The target was immunity protein Imm1, or possibly one domain of it: MTFRSKETLDAWIEEFQQFGYPLVVKVIPQDGSLGRDTGLVGITMMNAQTVTYIEPDVPGGNTWRITFESRDTDLRLGAGGALALSTELAMVSALCAFLETKSHAFVGEDPADADELRPD

The starting binder was a nanobody: QVQLVESGGGLVQAGDSLTLSCAASGRIFFINSVGWFRQHPGKEREFVASINWEDGSTYYADSVKGRFTISRDDVKNMVYLQMNSLKPEDTAVYYCAAALGDTISTDSQDYGYWGQGTQVTVSS

Co-folded model of the target and the binder:
Amino acid sequence: MTFRSKETLDAWIEEFQQFGYPLVVKVIPQDGSLGRDTGLVGITMMNAQTVTYIEPDVPGGNTWRITFESRDTDLRLGAGGALALSTELAMVSALCAFLETKSHAFVGEDPADADELRPD
Amino acid sequence: QVQLVESGGGLVQAGDSLTLSCAASGRIFFINSVGWFRQHPGKEREFVASINWEDGSTYYADSVKGRFTISRDDVKNMVYLQMNSLKPEDTAVYYCAAALGDTISTDSQDYGYWGQGTQVTVSS
């Protein structure tokens, strides 16, 4: 199981941002209970007023998942807004893939116990 | 989810003051700004005031400038609307709303999360 500090995630996001994607990303602090990272990769979706973040599928895992949380109101977009949203989604996908790549490289000599990767 | 709960509404007399509160919970780190809207009977929601969550800058509808003050308590995750010199025309259901994008807007459609509303009634 590979723990990532908020500081590590901040550094990964800084590296990703150097690629020039105009995606608004920040690492939100969170407690590290249950083996969770102490940062959550939050996305500001300009064309979908929806809480969106990327996190490991399981704590310490190398597979990352994008969560689009539920909304109180319908999302209503014109054609231009929908096109802009599709562009944002492409960038979020790229970030998720980047985080997976960084996670694989980060799992050096740490003993990643299989039991710590099992969902309970 | 971002949850918003308003409180502090009620019946008051013209010229009175009233403070509305909005408690934010859940994914509050995602909030960019919080606004107050109001809905008069039979009408669309209209913008009242907003505050930027990070820098505290404020915006007001012309109809409330000088009478209403929006403020926040970022320790308690509360937003307040201090309403002074209330008029019968201020009678409405008041809603707290949150925008997550980098938007300073008077359009209710730019706000993704809404409270249940609190009634303010100002009798003459």

The site combined a strand surface, including target Lys26, Ile28, Gly42, Val51 and Tyr53, with loops carrying Met46, Gln49 and Glu69 through Thr73. The binder's CDR1 lay on the strands, its CDR3 ran along the loops, and its framework residues Gln1 and Trp114 added hydrogen bonds. Numbering is sequential along each chain, with no antibody scheme applied. Every structure and outcome here was computed, and none was measured. Each step altered the best design so far, called the incumbent.

The first step, R27L+G112F, placed the variant far below the incumbent in predicted binding. In CDR1, Arg27 had packed against target Val51 and Tyr53, hydrogen-bonded to Tyr53 and formed a salt bridge with Glu69. Leucine could supply neither polar interaction, while phenylalanine added bulk where CDR3 Gly112 had skirted target Gln49 and Arg71. No reliable pose emerged, and either substitution could have been responsible.

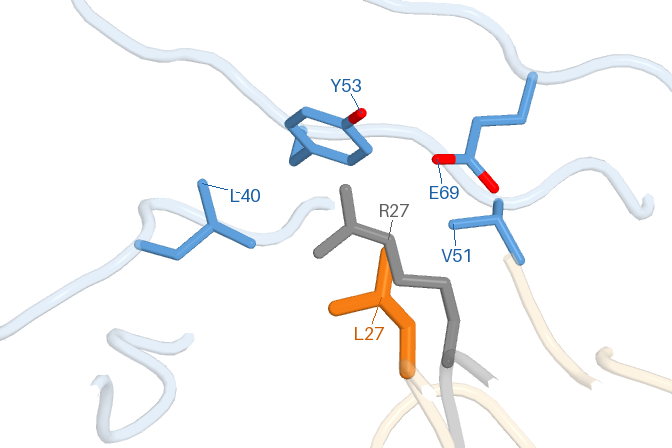
R27L beside target Val51, Tyr53 and Glu69, with the old side chain gray, the new one orange and target residues blue. Throughout, dashed lines are the polar contacts of just the one model drawn; some don't hold up in repeat predictions, and the text doesn't count them.

D102S+G112R appeared to leave affinity much lower. Asp102, in CDR3, had rested against target Met46, and serine shortened it. Arginine at 112 may have brought an unwelcome positive charge near target Arg71, but the complex was too uncertain to confirm this.

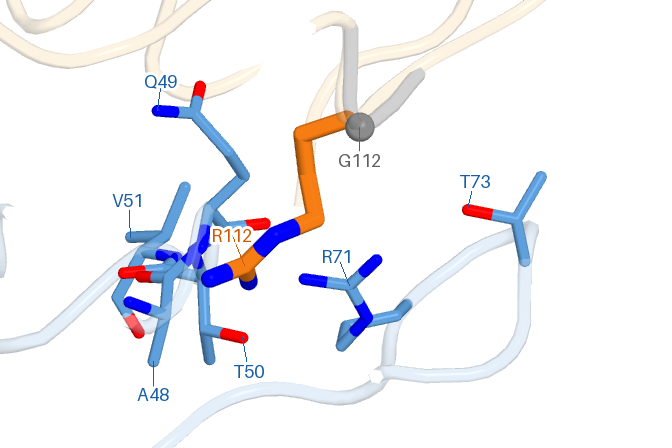
G112R near target Gln49, Arg71 and Thr73, with the variant laid onto the earlier design's pose.

The predicted outcome of L100G+Y111F was a loss of binding. In CDR3, Leu100 had covered target Gln49, Thr50 and Val51, whereas Tyr111 only grazed Thr73. Removing the leucine side chain seemed costlier than removing the tyrosine hydroxyl, though the variant had no dependable pose and neither change was tried alone.

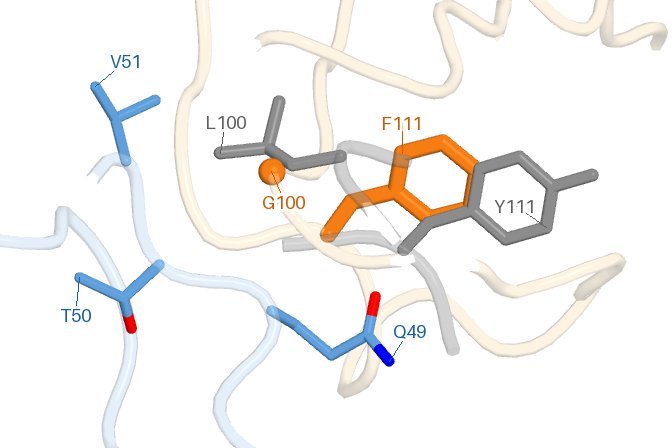
L100G+Y111F with target Gln49, Thr50 and Val51.

With R27S+F29L, the binder was expected to bind far worse. Serine was too short and uncharged to reproduce Arg27's salt bridge to target Glu69, and leucine replaced a CDR1 ring that had leaned on target Ile28. The binding mode was again unresolved, but this second loss involving Arg27 suggested that the arginine mattered.

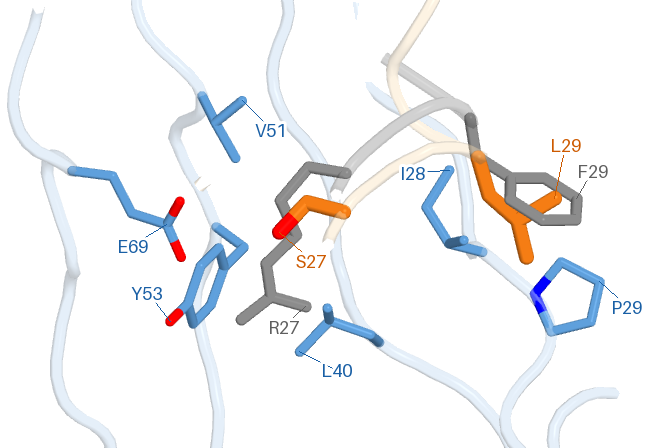
R27S+F29L among target Ile28, Val51, Tyr53 and Glu69.

Between the incumbent and D102R+G112S, the better predicted binder was the incumbent. The variant reversed the charge beside target Met46 and put a small polar side chain near target Gln49 and Arg71. Without a trustworthy pose, the contacts offered no explanation.

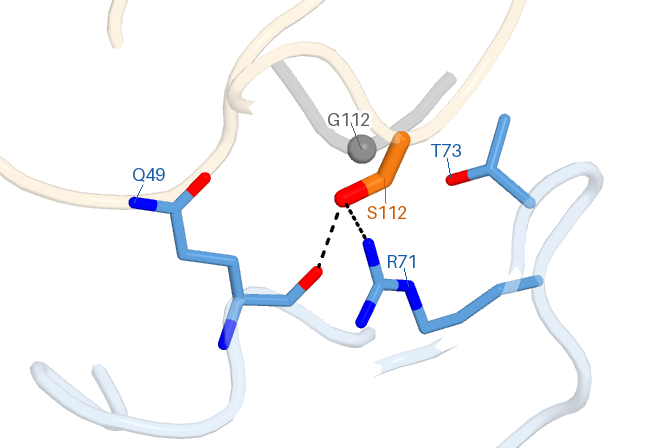
G112S beside target Gln49, Arg71 and Thr73.

For F29D, computed affinity was roughly retained. Like Phe29, the aspartate touched target Ile28 and made a backbone hydrogen bond to Lys26, so the aromatic ring appeared dispensable. The incumbent stayed unchanged.

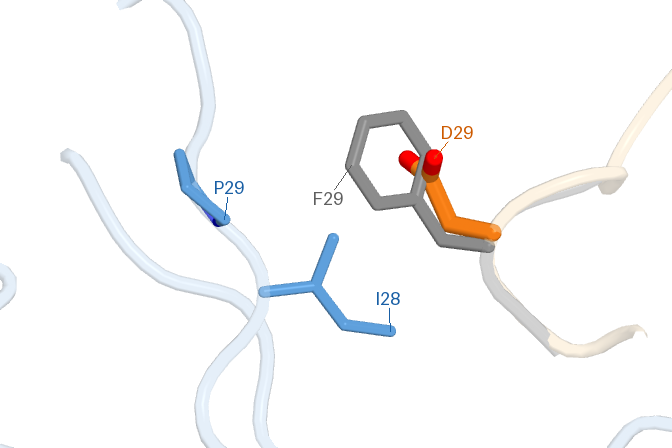
F29D next to target Ile28 and Pro29.

Modelling of A99L placed it above the incumbent, and it was carried forward. Both alanine and leucine at this CDR3 position merely brushed target Gln49. New hydrogen bonds appeared farther along the loop, from the backbone of binder Gln109 to target Arg71, from the backbone of Tyr111 to Thr73, and from Tyr113 to Thr50. The benefit was therefore probably indirect, through the way CDR3 settled.

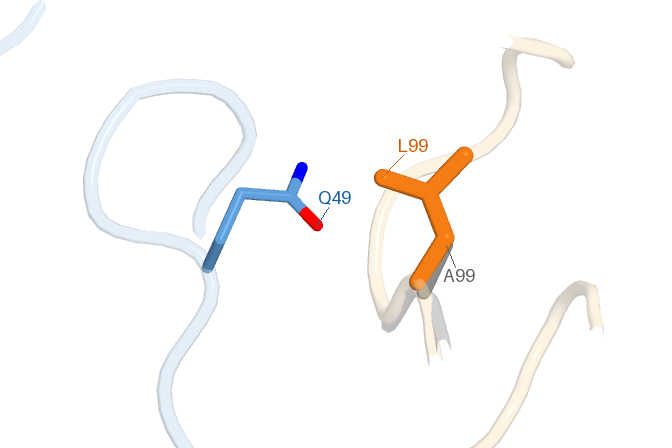
A99L near target Gln49.

D102P+G112P seemed to leave affinity higher in the prediction, and both prolines were kept. Pro102 preserved the contact with target Met46. Gly112 had by then formed a main-chain hydrogen bond with target Asp72; Pro112 retained it, added one with Thr73, and packed against Gln49 and Arg71. Binder Gln1 also rested on target Ser70, although the new bonds from Gln109 and Tyr113 disappeared. Proline restricts backbone motion and may have held CDR3 in a suitable shape.

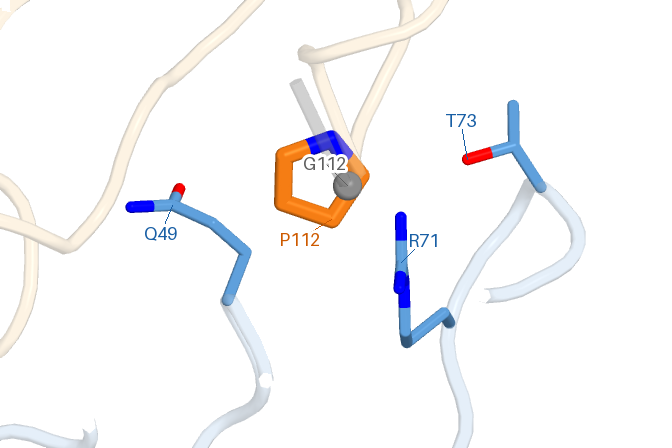
G112P with target Gln49, Arg71 and Thr73.

The computed outcome of the reversion P112G was weaker binding. Glycine kept the bond with target Asp72 but gave up the bond with Thr73 and the packing on Gln49 and Arg71. Binder Tyr113 regained hydrogen bonds to target Thr50 and Val51, evidently without compensating. Since Pro102 remained, this step isolated a contribution from Pro112.

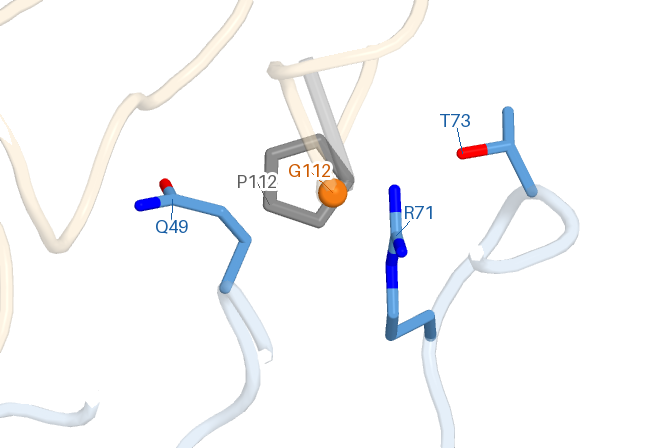
P112G with target Gln49, Arg71 and Thr73.

If D110E+P112A was made, the binder was predicted to bind worse. CDR3 position 110 stayed at the fringe of target Gln49 with either acid. Ala112 still packed on target Gln49 and Arg71, yet lacked the main-chain bond with Thr73, just as glycine had. That hinted that proline's backbone geometry mattered beyond simple packing, though an effect of Glu110 could not be excluded.

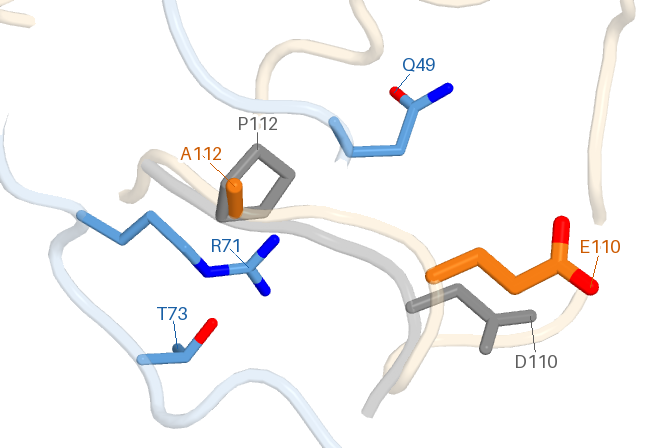
P112A+D110E near target Gln49, Arg71 and Thr73.

Of the incumbent and L99E+D110S, neither was clearly the better binder in the model, so the incumbent stood. Both positions hardly met target Gln49 before or after, while binder Tyr113 picked up bonds to target Thr50 and Val51. The tolerance of glutamate suggested that position 99 did not strictly need a hydrophobic side chain.

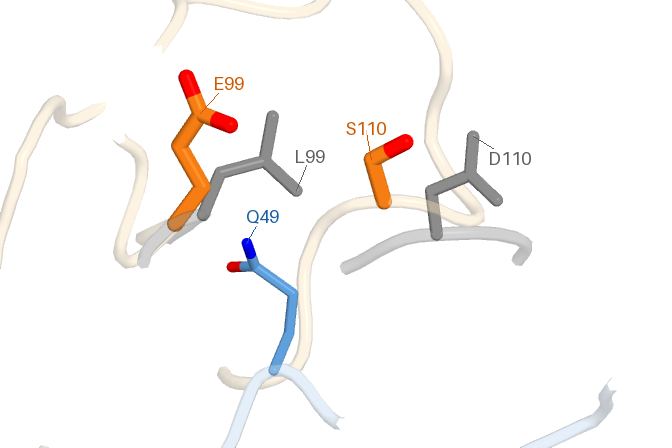
L99E+D110S near target Gln49.

For F30L, predicted affinity was greatly diminished. In CDR1, Phe30 had spread across target Ile28, Gly42, Val51, Thr52 and Tyr53, whereas leucine reached only Gly42 and Val51. A glycine in a strand leaves room on the surface, and a broad, flat ring apparently filled this space much better than a branched chain.

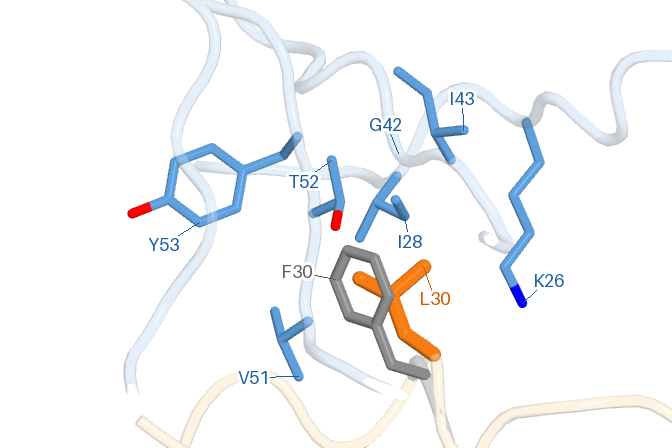
F30L over target Ile28, Gly42, Val51, Thr52 and Tyr53.

F29D+G101I came out above the incumbent in modelled binding and replaced it. Asp29 kept the contact with target Ile28 and restored a backbone bond to Lys26 that Phe29 no longer made. In CDR3, Gly101 had scarcely touched the target, but isoleucine packed against Met46 and Gln49. The backbone of binder Asp110 also bonded to Gln49, while Tyr113 stopped packing on target Val51. Because F29D had earlier been neutral, nonpolar contact from Ile101 was the likelier source of the gain.

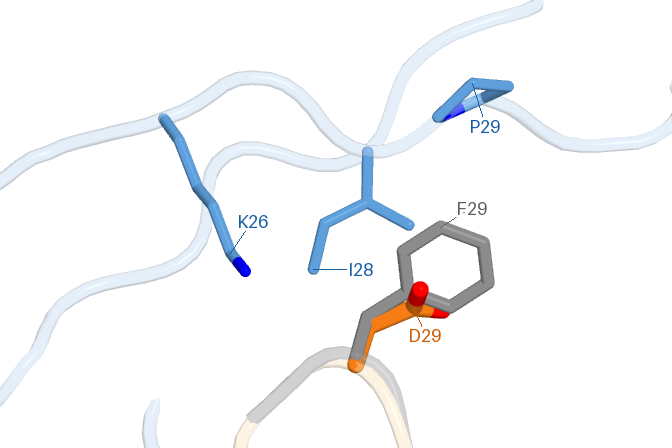
F29D beside target Lys26, Ile28 and Pro29.

I101L+Q109D would seem, from the calculation, to have lowered affinity. Leucine still packed on target Met46 and Gln49 and even added a backbone bond to Gln49. In CDR3, Gln109 had been hydrogen-bonding to target Arg76, and the shorter aspartate made no lasting contact despite its complementary charge. The loss could have come from that bond or from the different branching at 101.

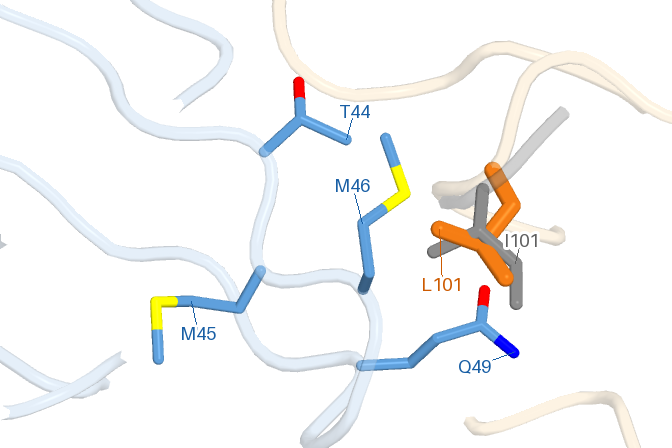
I101L with target Thr44, Met46 and Gln49.

The expected outcome of D55S+Q109R was no real change in binding, and it was not adopted. Position 55, in CDR2, had no persistent target contact in either form. Arg109 also gave up the bond to target Arg76, which suggested that this bond was expendable and cast doubt on it as the cause of the previous loss.

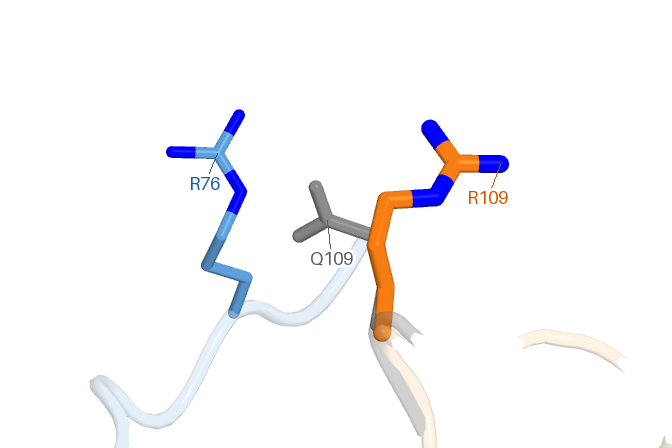
Q109R near target Arg76.

With the reversion I101G, the binder was modelled to bind worse. Glycine made a backbone bond to target Gln49 but lost the packing on Met46 and Gln49, and binder Asp110 lost its own bond to Gln49. With Asp29 still present, this step isolated the value of the isoleucine.

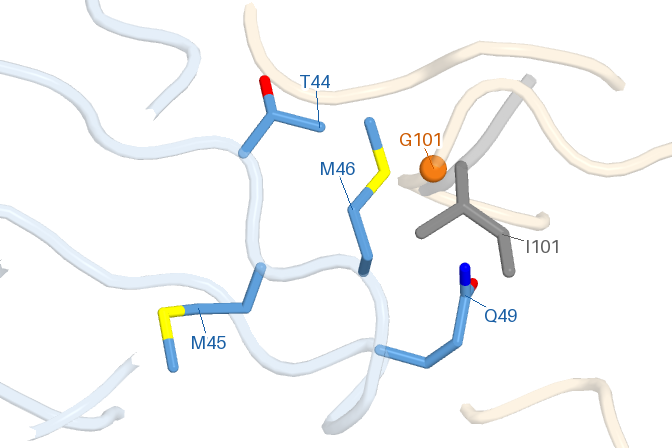
I101G with target Thr44, Met46 and Gln49.

Between the incumbent and D29M+F30L, the prediction favored the incumbent. Met29 reproduced aspartate's contacts with target Lys26 and Ile28. Leu30 reached Ile28 this time, along with Gly42 and Val51, but still missed Thr52 and Tyr53. The missing ring was the probable cause, given the earlier result for F30L alone.

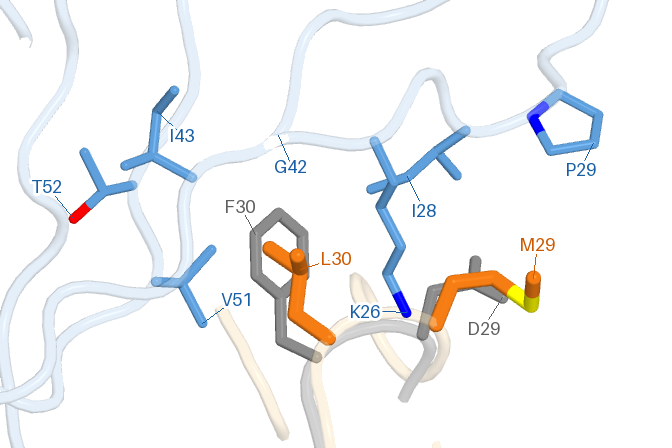
F30L+D29M against target Lys26, Ile28, Gly42, Val51 and Thr52.

For R27K+P112Y, computed affinity was diminished. Lysine preserved the salt bridge with target Glu69 and the packing on Val51 and Tyr53, but not the hydrogen bond to Tyr53. Tyr112 packed on target Gln49 and Arg71 and extended to Leu75, yet lost the main-chain bonds with Asp72 and Thr73. Each substitution sacrificed hydrogen bonding, and their effects could not be separated.

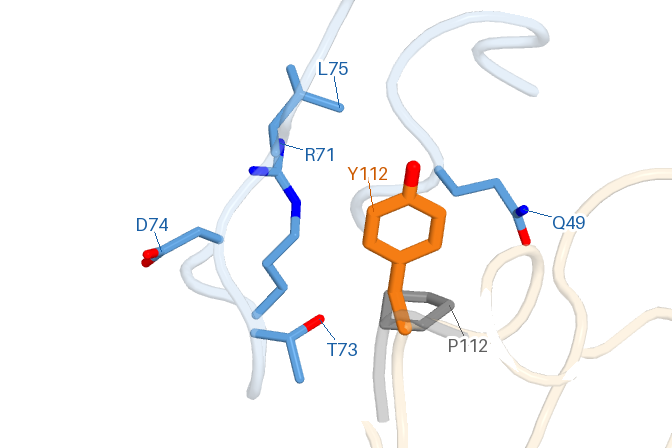
P112Y among target Gln49, Arg71, Thr73 and Leu75.

The best design carried F29D+A99L+G101I+D102P+G112P. It had a confidently modelled interface and was predicted to bind far better than the starting nanobody.

Its sequence was: QVQLVESGGGLVQAGDSLTLSCAASGRIDFINSVGWFRQHPGKEREFVASINWEDGSTYYADSVKGRFTISRDDVKNMVYLQMNSLKPEDTAVYYCAALLIPTISTDSQDYPYWGQGTQVTVSS

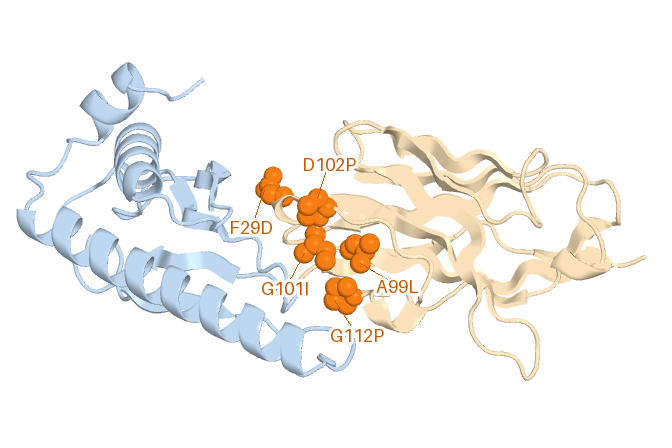
The final complex, with the target pale blue, the binder pale orange and side chains that differ from the start shown as orange spheres.

On the target's strands, the predictions favored an aromatic ring at binder position 30, spanning target Ile28, Gly42 and Tyr53. They also appeared to favor arginine at 27, engaging both Glu69 and Tyr53, although it was never replaced alone. Along the loops, they favored nonpolar side chains at 100 and 101 against target Val51, Gln49 and Met46, with the clearest evidence for isoleucine at 101. At 112 they favored proline, which accompanied main-chain pairing with both Asp72 and Thr73. Leu99 helped relative to alanine, probably indirectly, while Pro102 had no separately established benefit.

Binder positions 29, 55, 109 and 110 looked more permissive. The changes to avoid, on these predictions, were shrinking Phe30, reducing 100 or 101 to glycine, replacing Arg27, and trading Pro112 for a more flexible or bulkier residue.